Researcher: The target is a nucleotidyltransferase from Magnetobacterium: MKDIDRIKQILNESQKELKERFGVTGIGIIGSFARGEQTPESDLDVLVSMDISVSLLEWAGAVNYLSTLLGIKVDVVPVQDIRPELKQTIMQEVIPL

The starting antibody Fv is: VH: QVQLVQSGAEVKKPGESVKVSCKASGYSSTSFAIHWVRQAPGQGLEWMGWIIIGDGNTQYNEKFKGRVTITADKSTSTAYMELSSLRSEDTAVYYCARLSIFDGYWGQGTTVTVSS VL: DIQMTQSPSSLSASVGDRVTITCKASQNIGSVLAWYQQKPGKAPKLLISSATDLQSGVPSRFSGSGSGTDFTLTISSLQPEDFATYFCQQLGPNRVTFGQGTKVEIK

Predicted complex (target, then binder):
């Protein structure tokens, strides 16, 4: 099982690159990794804040960057894409970086 | 356990192409990147590129611009590396590898010999 | 692009010696560095991931240290089976970079 503390460390180390290349201004871990329910097959769900006007190509680039770096599939969820009825639950479980 | 099994050795002439396969097994996810790395006789390791099998996304070393194509078949969990316009200096062992901050699994290597 | 410079390029040591190999990155790479052992005709074998994390089945005489730009692989008591070439590796999303290698020979 992947060590969440090492994942957090690597994500923290990457924040400057993510901001400069892809417009990522904030990162949090959500989903099964945040709840401690992950399996070896789990995708890593990451909640992000991004600069306005980020293109689909830049967004896909951030997903690929994180997935390659961590060696697991990363699902990036922009904060603005959270359905309002789920937002409170997600923000309660998020592990901010 | 994770295994990467590569296709067998190839002997090619200059100007031909070679396509090496790498079958991944021992896990069910296709979200991992498979890297291609070569090693010429007596030389160090040279990264060629990667592919994420599940979605087909790739990144290439600019050195191989226009000559390398990395593809995947997610139904068989197999990555492919094709190198075209072969030269004698492309003689090397070609490895596939699953590399991450946690792991490093390597295929057994595929010897490609380019000779006239 | 990130350059990884290993030193020394080769060394000779006796069984029982403490061996130190260094790897220097041209820019800060945090802890995203691995150490590999490679014997002739074989694929590289991962020894240390994330600068310091010893892999399962690797003898405890191997250890890794460092962060940022300066990294060290240490073999606390060299054994005859440690006769190999050692590589550091930086992992990035756009490029993977290997050090040029350090050949360890037993006197």
């Amino acid at each position: 099982m992947k060590d969440i503390d090492r994942i957090k460390q690597i994500l923290n180390e990457s924040q400057k690159e993510l901001k400069e290349r892809f417009g990522v201004t904030g990162i949090g871990i959500i989903g099964s990794f945040a709840r401690g329910e992950q399996t070896p097959e789990s995708d890593l769900d990451v909640l992000v804040s991004m600069d306005i006007s980020v293109s689909l190509l830049e967004w896909a680039g951030a997903v690929n960057y994180l997935s390659t770096l961590l060696g697991i599939k990363v699902d990036v969820v922009p904060v603005q894409d959270i359905r309002p009825e789920l937002k409170q639950t997600i923000m309660q479980e998020v592990i901010p970086l | 356990q994770v295994q990467l099994v590569q296709s067998g050795a190839e002997v090619k002439k200059p100007g031909e192409s070679v396509k090496v396969s790498c079958k991944a097994s021992g896990y069910s996810s296709t979200s991992f990147a498979i890297h291609w790395v070569r090693q010429a006789p007596g030389q160090g390791l040279e990264w060629m590129g990667w592919i994420i099998i599940g979605d087909g996304n790739t990144q290439y070393n600019e050195k191989f611009k226009g000559r390398v194509t990395i593809t995947a078949d997610k139904s068989t969990s197999t990555a492919y590396m094709e190198l075209s316009s072969l030269r004698s200096e492309d003689t090397a062992v070609y490895y596939c590898a699953r590399l991450s901050i946690f792991d490093g699994y390597w295929g057994q290597g595929t010897t490609v010999t380019v000779s006239s | 692009d990130i350059q990884m410079t290993q030193s020394p390029s080769s060394l000779s040591a006796s069984v029982g010696d403490r061996v130190t190999i260094t790897c220097k990155a041209s820019q800060n790479i945090g802890s995203v560095l691995a150490w590999y052992q490679q014997k002739p005709g074989k694929a590289p074998k991962l020894l240390i991931s994330s600068a310091t994390d010893l892999q399962s089945g690797v003898p405890s005489r191997f250890s890794g240290s460092g962060s940022g730009t300066d990294f060290t692989l240490t073999i606390s008591s060299l054994q005859p089976e440690d006769f190999a070439t050692y590589f550091c590796q930086q992992l990035g999303p756009n490029r993977v970079t290997f050090g040029q290698g350090t050949k360890v020979e037993i006197k």

Modeller: Every structure and every change in binding here is a prediction, not a measurement.

Researcher: With each chain numbered sequentially, HC and LC marking the antibody's heavy and light chains, what does HC F102D in CDR-H3 do?

Modeller: Predicted affinity falls sharply. The phenylalanine lies against target K2, R6 and I7, and with aspartate the antibody has no reliable placement. An acid might look suited to lysine and arginine, but this site probably needs bulk against their long carbon chains and against I7.

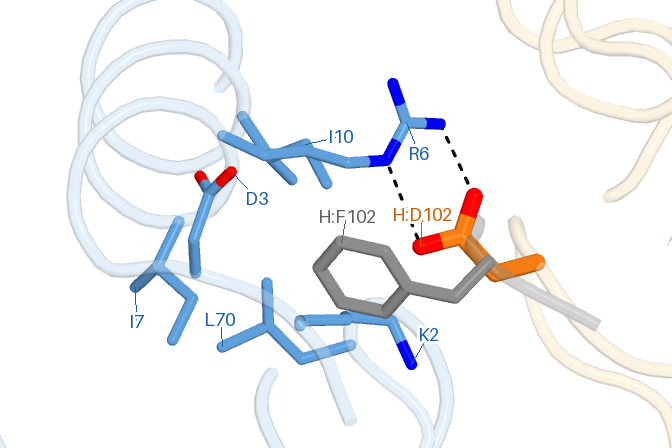
HC F102D is shown near target K2, R6 and I7, with the old side chain gray, the new one orange and target residues blue. Here and below, any dashes link polar atoms that lie close in one sampled model; the text follows the consensus of the predictions, so the two can differ.

Researcher: What about LC S31L with LC D53W?

Modeller: They bring a large decrease in predicted affinity. LC S31 in CDR-L1 hydrogen-bonds to target E13, and LC D53 in CDR-L2 forms a salt bridge with target R6. Hydrophobic replacements would deprive both charged residues of polar side-chain partners, though the new complex is too uncertain to confirm that.

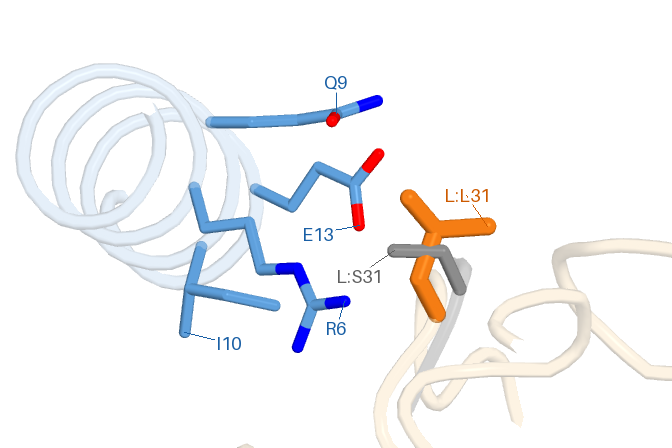
LC S31L is shown with target R6, Q9, I10 and E13.

Researcher: And HC I101L with LC P93S and LC N94F?

Modeller: Predicted affinity falls steeply, so the starting design remains the running best. There, HC I101 rests on target I10 and L70, while in CDR-L3, LC P93 meets target Y65 and LC N94 hydrogen-bonds to target R21. All could be disturbed, but the variant yields no dependable structure to show which matters.

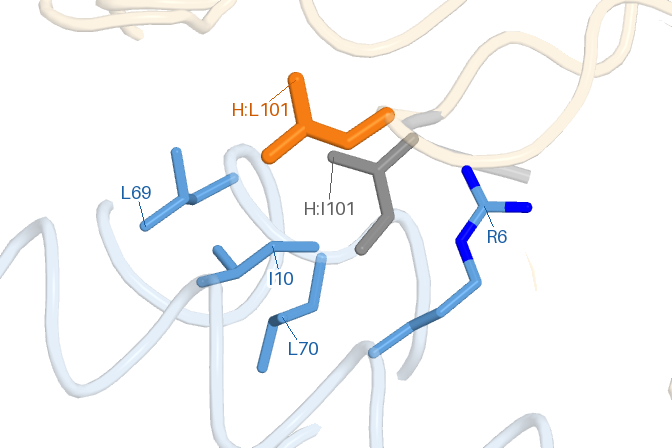
HC I101L appears beside target R6, I10, L69 and L70.

Researcher: How do HC F102W, LC G30Y and LC L91H fare together?

Modeller: Predicted affinity rises, and this variant becomes the running best. HC W102 keeps target K2 and I7, trades R6 for D3 and I72, and hydrogen-bonds to the D3 backbone, which a phenylalanine side chain cannot do. LC G30 only grazes target E13, whereas tyrosine covers E13, S14 and L69 and hydrogen-bonds to E17 and Y65. LC H91 turns leucine's faint contact with target T68 and L69 into hydrogen bonds to their backbone. CDR-H1 also picks up target E41 and K2. Each new ring combines surface with a polar group, which plausibly helps, but their contributions cannot be separated.

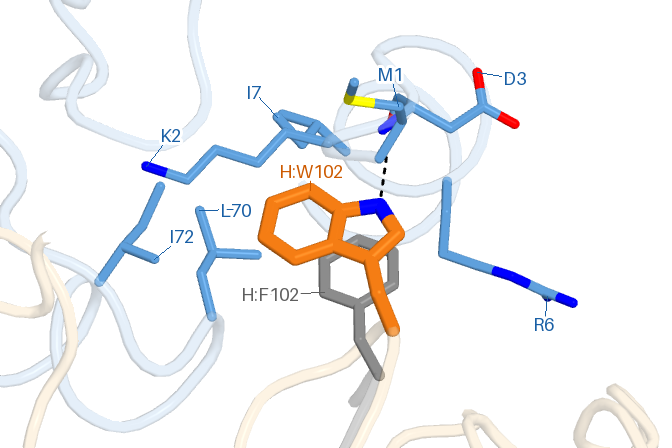
HC F102W is shown among target K2, D3, R6, I7 and I72.

Researcher: On that background, what comes of HC S28T, HC I52T and LC P93S?

Modeller: Predicted affinity decreases. The threonines preserve the old contacts, HC 28 with target E41 and HC 52 with target K73. LC P93, however, sits against target E17 and Y65, while serine only brushes Y65 and T68. LC Y30 also loses its bond to E17 and its contact with L69. The proline may support that patch, though it is not changed alone.

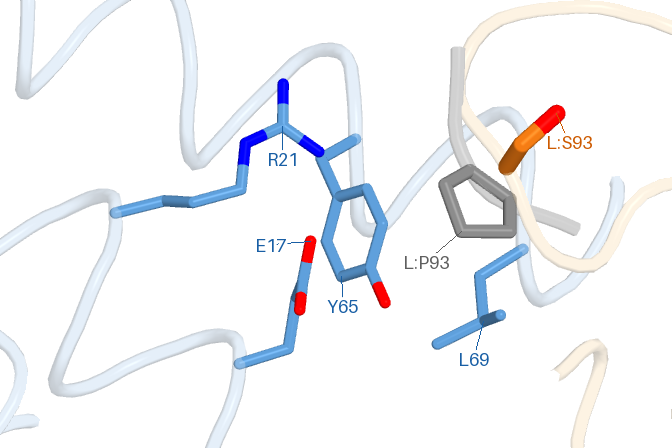
LC P93S is shown with target E17, R21, Y65 and L69.

Researcher: What does HC S31K do by itself in CDR-H1?

Modeller: Predicted affinity is essentially unchanged, and serine stays. Lysine gives up the hydrogen bond to the backbone of target E41 and lies against D43 instead. The main-chain bond to target K73 survives, although HC D55 loses its packing against K73. The gains and losses seem to cancel.

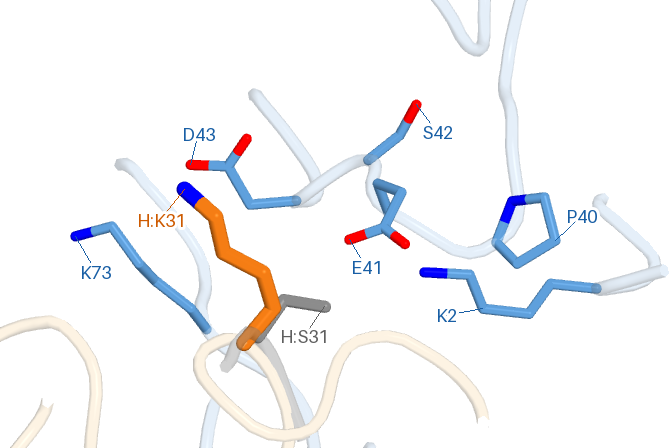
HC S31K appears near target E41, S42, D43 and K73.

Researcher: What about LC Y30W with LC P93N?

Modeller: Predicted affinity falls a long way, and the binding mode becomes uncertain. Tryptophan is bulkier and lacks the hydroxyl that LC Y30 offers target E17 and Y65, while asparagine removes the proline ring from those same residues. The pair probably spoils a shared patch.

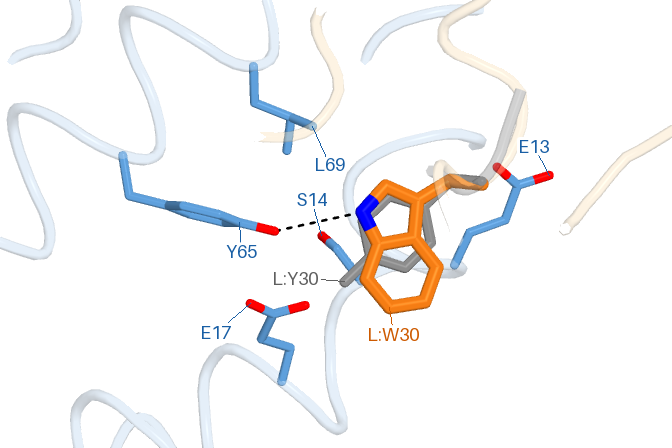
LC Y30W is shown with target E13, S14, E17, Y65 and L69.

Researcher: And HC W102L with LC H91L?

Modeller: There is a large fall in predicted affinity, with no trustworthy complex to inspect. Leucine's side chain can reproduce neither the bond from HC W102 to the backbone of target D3 nor those from LC H91 to T68 and L69. The starting design does dock with LC L91, which hints that losing the ring at HC 102 matters.

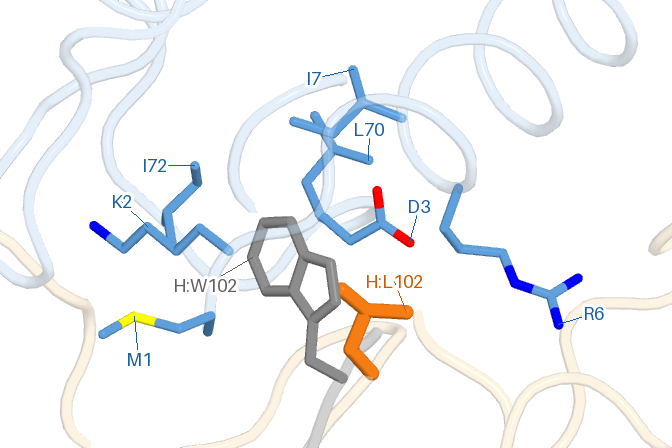
HC W102L is laid onto the earlier design's pose near target K2, D3, I7 and I72.

Researcher: How does HC D55Y with HC I101F compare?

Modeller: Predicted affinity decreases greatly. HC D55 in CDR-H2 forms a salt bridge with target K73, which tyrosine cannot keep. HC I101 fits among target R6, I7, I10 and L70, with a main-chain bond to L70. Phenylalanine might crowd that space, but the variant's placement is too doubtful to tell.

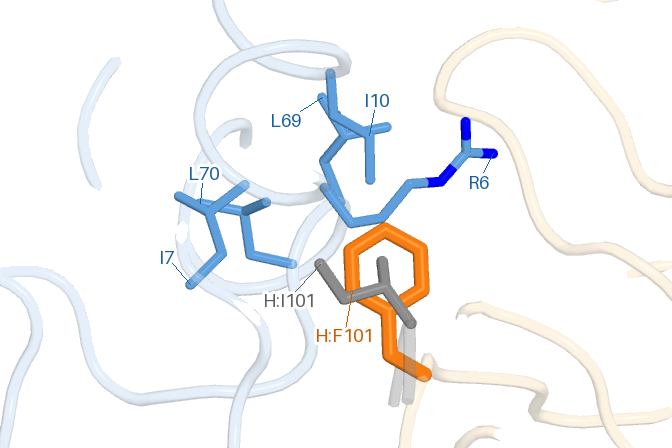
HC I101F is shown among target R6, I7, I10, L69 and L70.

Researcher: What happens with HC L99N, LC H91D and LC G92F?

Modeller: Predicted affinity falls heavily, and no clear binding arrangement emerges. In the running best, HC L99 just reaches target G71, and LC G92 skims T68 and L69. Aspartate at LC 91 cannot donate hydrogen bonds to the target backbone as histidine can, and a ring in place of the adjacent glycine may lack room.

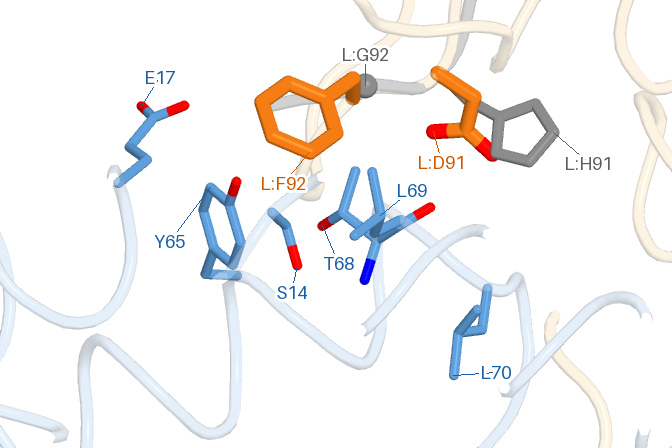
LC H91D and LC G92F are laid onto the earlier design's pose beside target Y65, T68 and L69.

Researcher: What about HC S31N alone?

Modeller: Predicted affinity increases, and asparagine joins the running best. Like serine, it hydrogen-bonds to the backbone of target E41 and keeps the main-chain bond to K73. Nearby, HC A33 gains contact with target G71. The loop may settle more snugly, although the mutated residue's own contacts do not explain the gain.

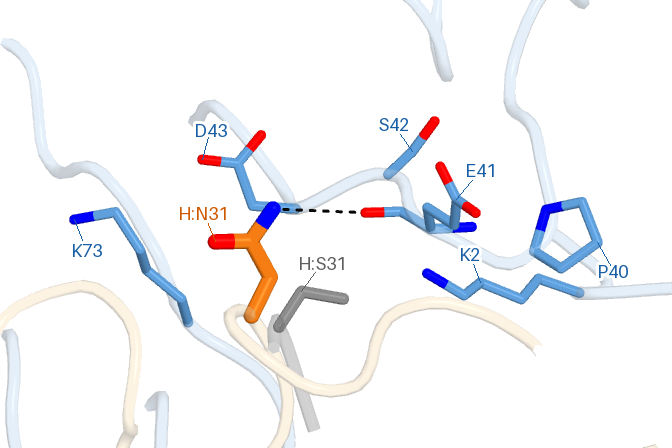
HC S31N is shown with target E41, S42, D43 and K73.

Researcher: And next door, HC F32Y?

Modeller: Predicted affinity holds about level, so phenylalanine is retained. Either ring lies against target K2 and I72, and the added hydroxyl finds no new partner.

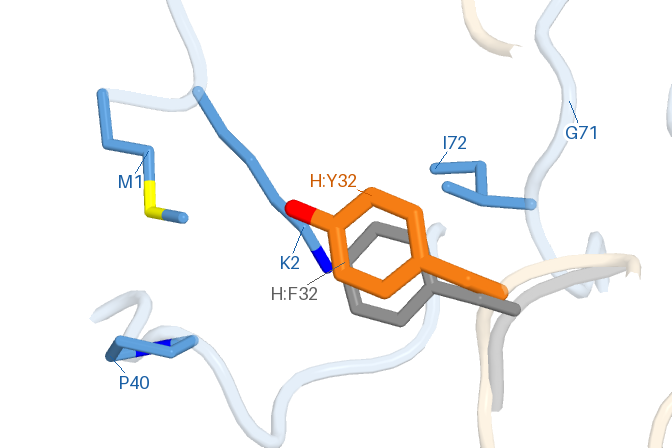
HC F32Y appears beside target K2, P40, G71 and I72.

Researcher: How does HC S100Y with LC Y30F turn out?

Modeller: A steep decrease in predicted affinity follows, leaving the new contacts unresolved. HC S100 in CDR-H3 sits against target G71, where a tyrosine may be too large. LC F30 keeps the ring but drops the hydroxyl suited to target E17 and Y65. Either mutation could be responsible.

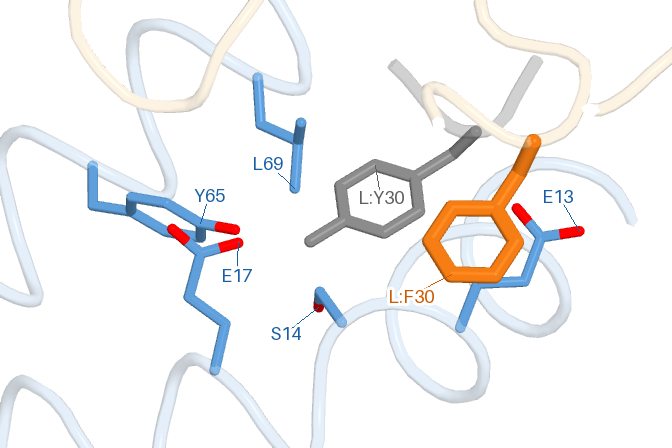
LC Y30F is laid onto the earlier design's pose near target E13, E17, Y65 and L69.

Researcher: What about HC W102R, LC T52I and LC P93I?

Modeller: Predicted affinity falls far below the running best, and the antibody cannot be placed with confidence. Arginine would put a positive charge near target K2, where tryptophan covers the hydrophobic I7 and I72. LC T52I removes a hydroxyl that bonds to target R6, and LC P93I reshapes the contact with E17 and Y65. Any of these may contribute.

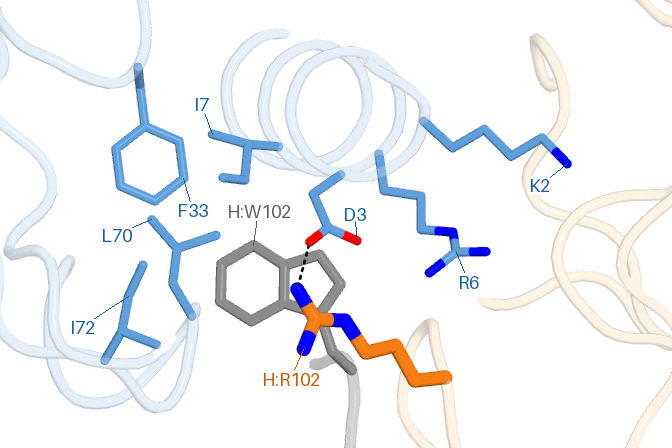
HC W102R is shown among target K2, D3, R6, I7 and I72.

Researcher: And HC N31S, HC S100A and LC P93Y?

Modeller: Predicted affinity decreases sharply, without a credible docked structure. Serine at HC 31 bonds to target E41 and K73 in an earlier running best, so that reversion is unlikely to explain everything. Removing the HC 100 hydroxyl beside target G71, or forcing tyrosine against E17 and Y65, may cost more.

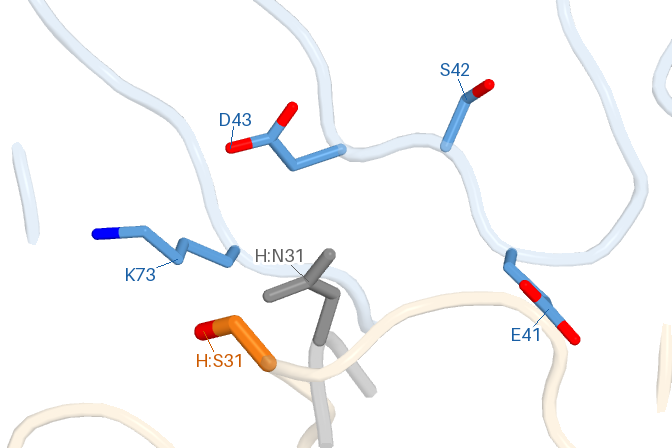
HC N31S is laid onto the earlier design's pose with target E41, S42, D43 and K73.

Researcher: What does LC V32M do in CDR-L1?

Modeller: Predicted affinity falls. Methionine touches target I10 and L69 just as valine does, but its neighbours' contacts shift. LC Y30 loses target S14 and its bond to E17, gaining a bond to the E13 backbone, while LC H91 gains packing against L69. The longer side chain seems to displace the tyrosine from a better position.

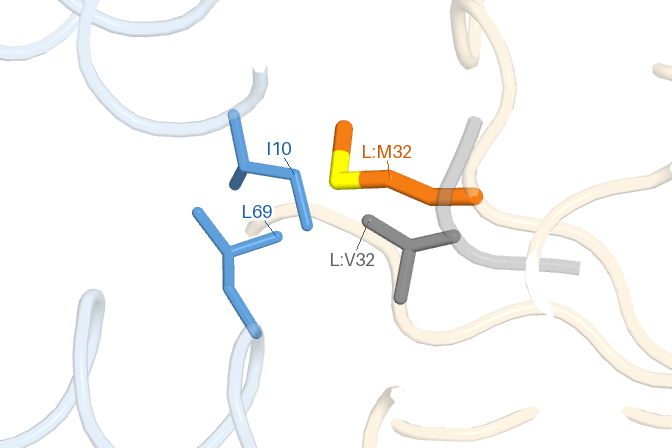
LC V32M is shown with target I10 and L69.

Researcher: How about HC Q59L with HC S100T?

Modeller: Predicted affinity rises, and both mutations are kept. HC Q59 in CDR-H2 hydrogen-bonds to target T68, which leucine hardly reaches. HC T100 stays against target G71, and HC F32 gains contact with E41. Threonine's extra methyl may steady CDR-H3, but the contacts do not clearly explain the increase, and neither mutation appears alone.

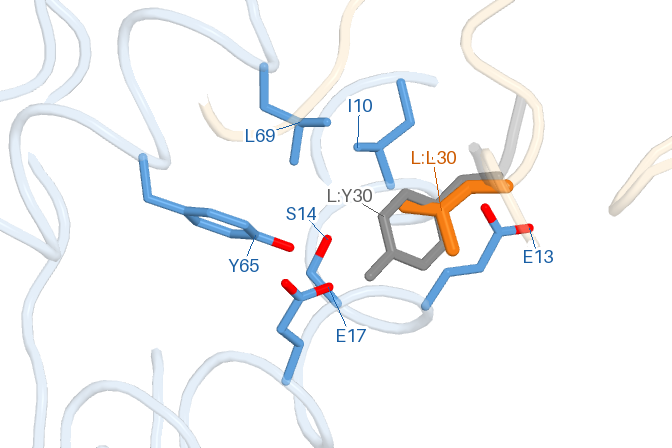
LC Y30L is shown with target I10, E13, S14, E17, Y65 and L69.

That view belongs to the variant that comes just before HC Q59L with HC S100T, which pairs HC I52L with LC Y30L on the same background. Its predicted affinity falls sharply, and it is not carried forward. Leucine changes the branching of HC I52 against target K73 and removes both the ring and hydroxyl of LC Y30 from target E13 and E17. These are plausible costs, though its structure is unreliable.

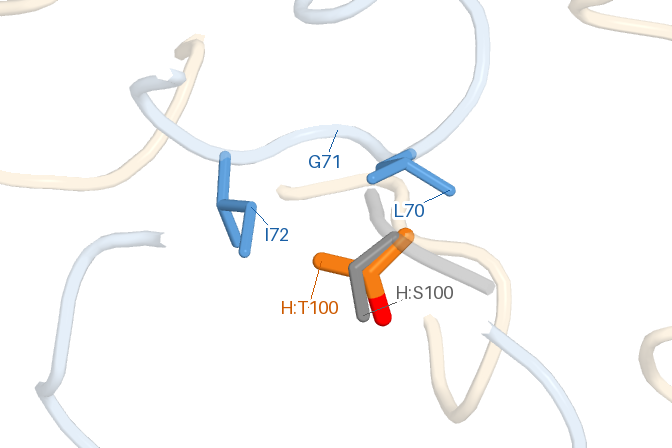
HC S100T is shown beside target L70, G71 and I72.

Researcher: Which design is best overall?

Modeller: It carries HC S31N, Q59L, S100T and F102W, with LC G30Y and L91H. Its predicted affinity is far above the start, and its interface is modelled with moderate confidence. Its sequence is: VH: QVQLVQSGAEVKKPGESVKVSCKASGYSSTNFAIHWVRQAPGQGLEWMGWIIIGDGNTLYNEKFKGRVTITADKSTSTAYMELSSLRSEDTAVYYCARLTIWDGYWGQGTTVTVSS VL: DIQMTQSPSSLSASVGDRVTITCKASQNIYSVLAWYQQKPGKAPKLLISSATDLQSGVPSRFSGSGSGTDFTLTISSLQPEDFATYFCQQHGPNRVTFGQGTKVEIK

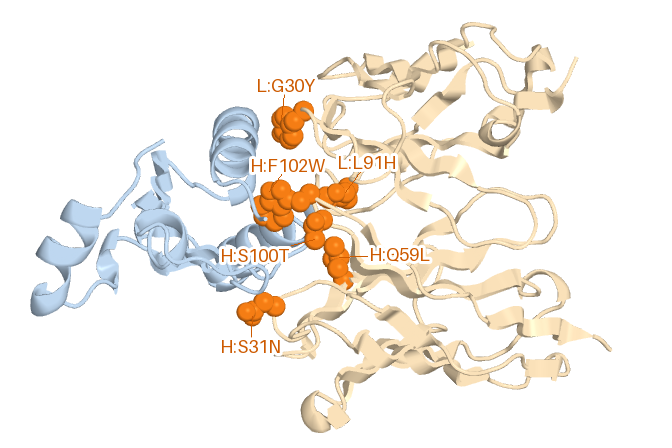
The whole final complex shows the target in pale blue, the binder in pale orange and side chains that differ from the start as orange spheres.

Researcher: What does this target want from a binder?

Modeller: The predictions favor a hydrophobic CDR-H3 centre, with HC I101 against target I7, I10 and L70, and HC W102 covering I7 and I72 while bonding to the D3 backbone. Around it they favor hydrogen-bonding side chains: LC Y30 for target E17, LC H91 for the T68 and L69 backbone, and HC N31 for the E41 backbone. The acids HC D55 and LC D53 pair with target K73 and R6, while compact residues suit HC 100, LC 32 and LC 93.

They disfavor charge at HC 102 and a longer chain at LC 32. Removing the polar partners, replacing LC P93, or putting rings at HC 100 or HC 101 also accompanies lower predicted affinity, though that evidence comes only from combined mutations.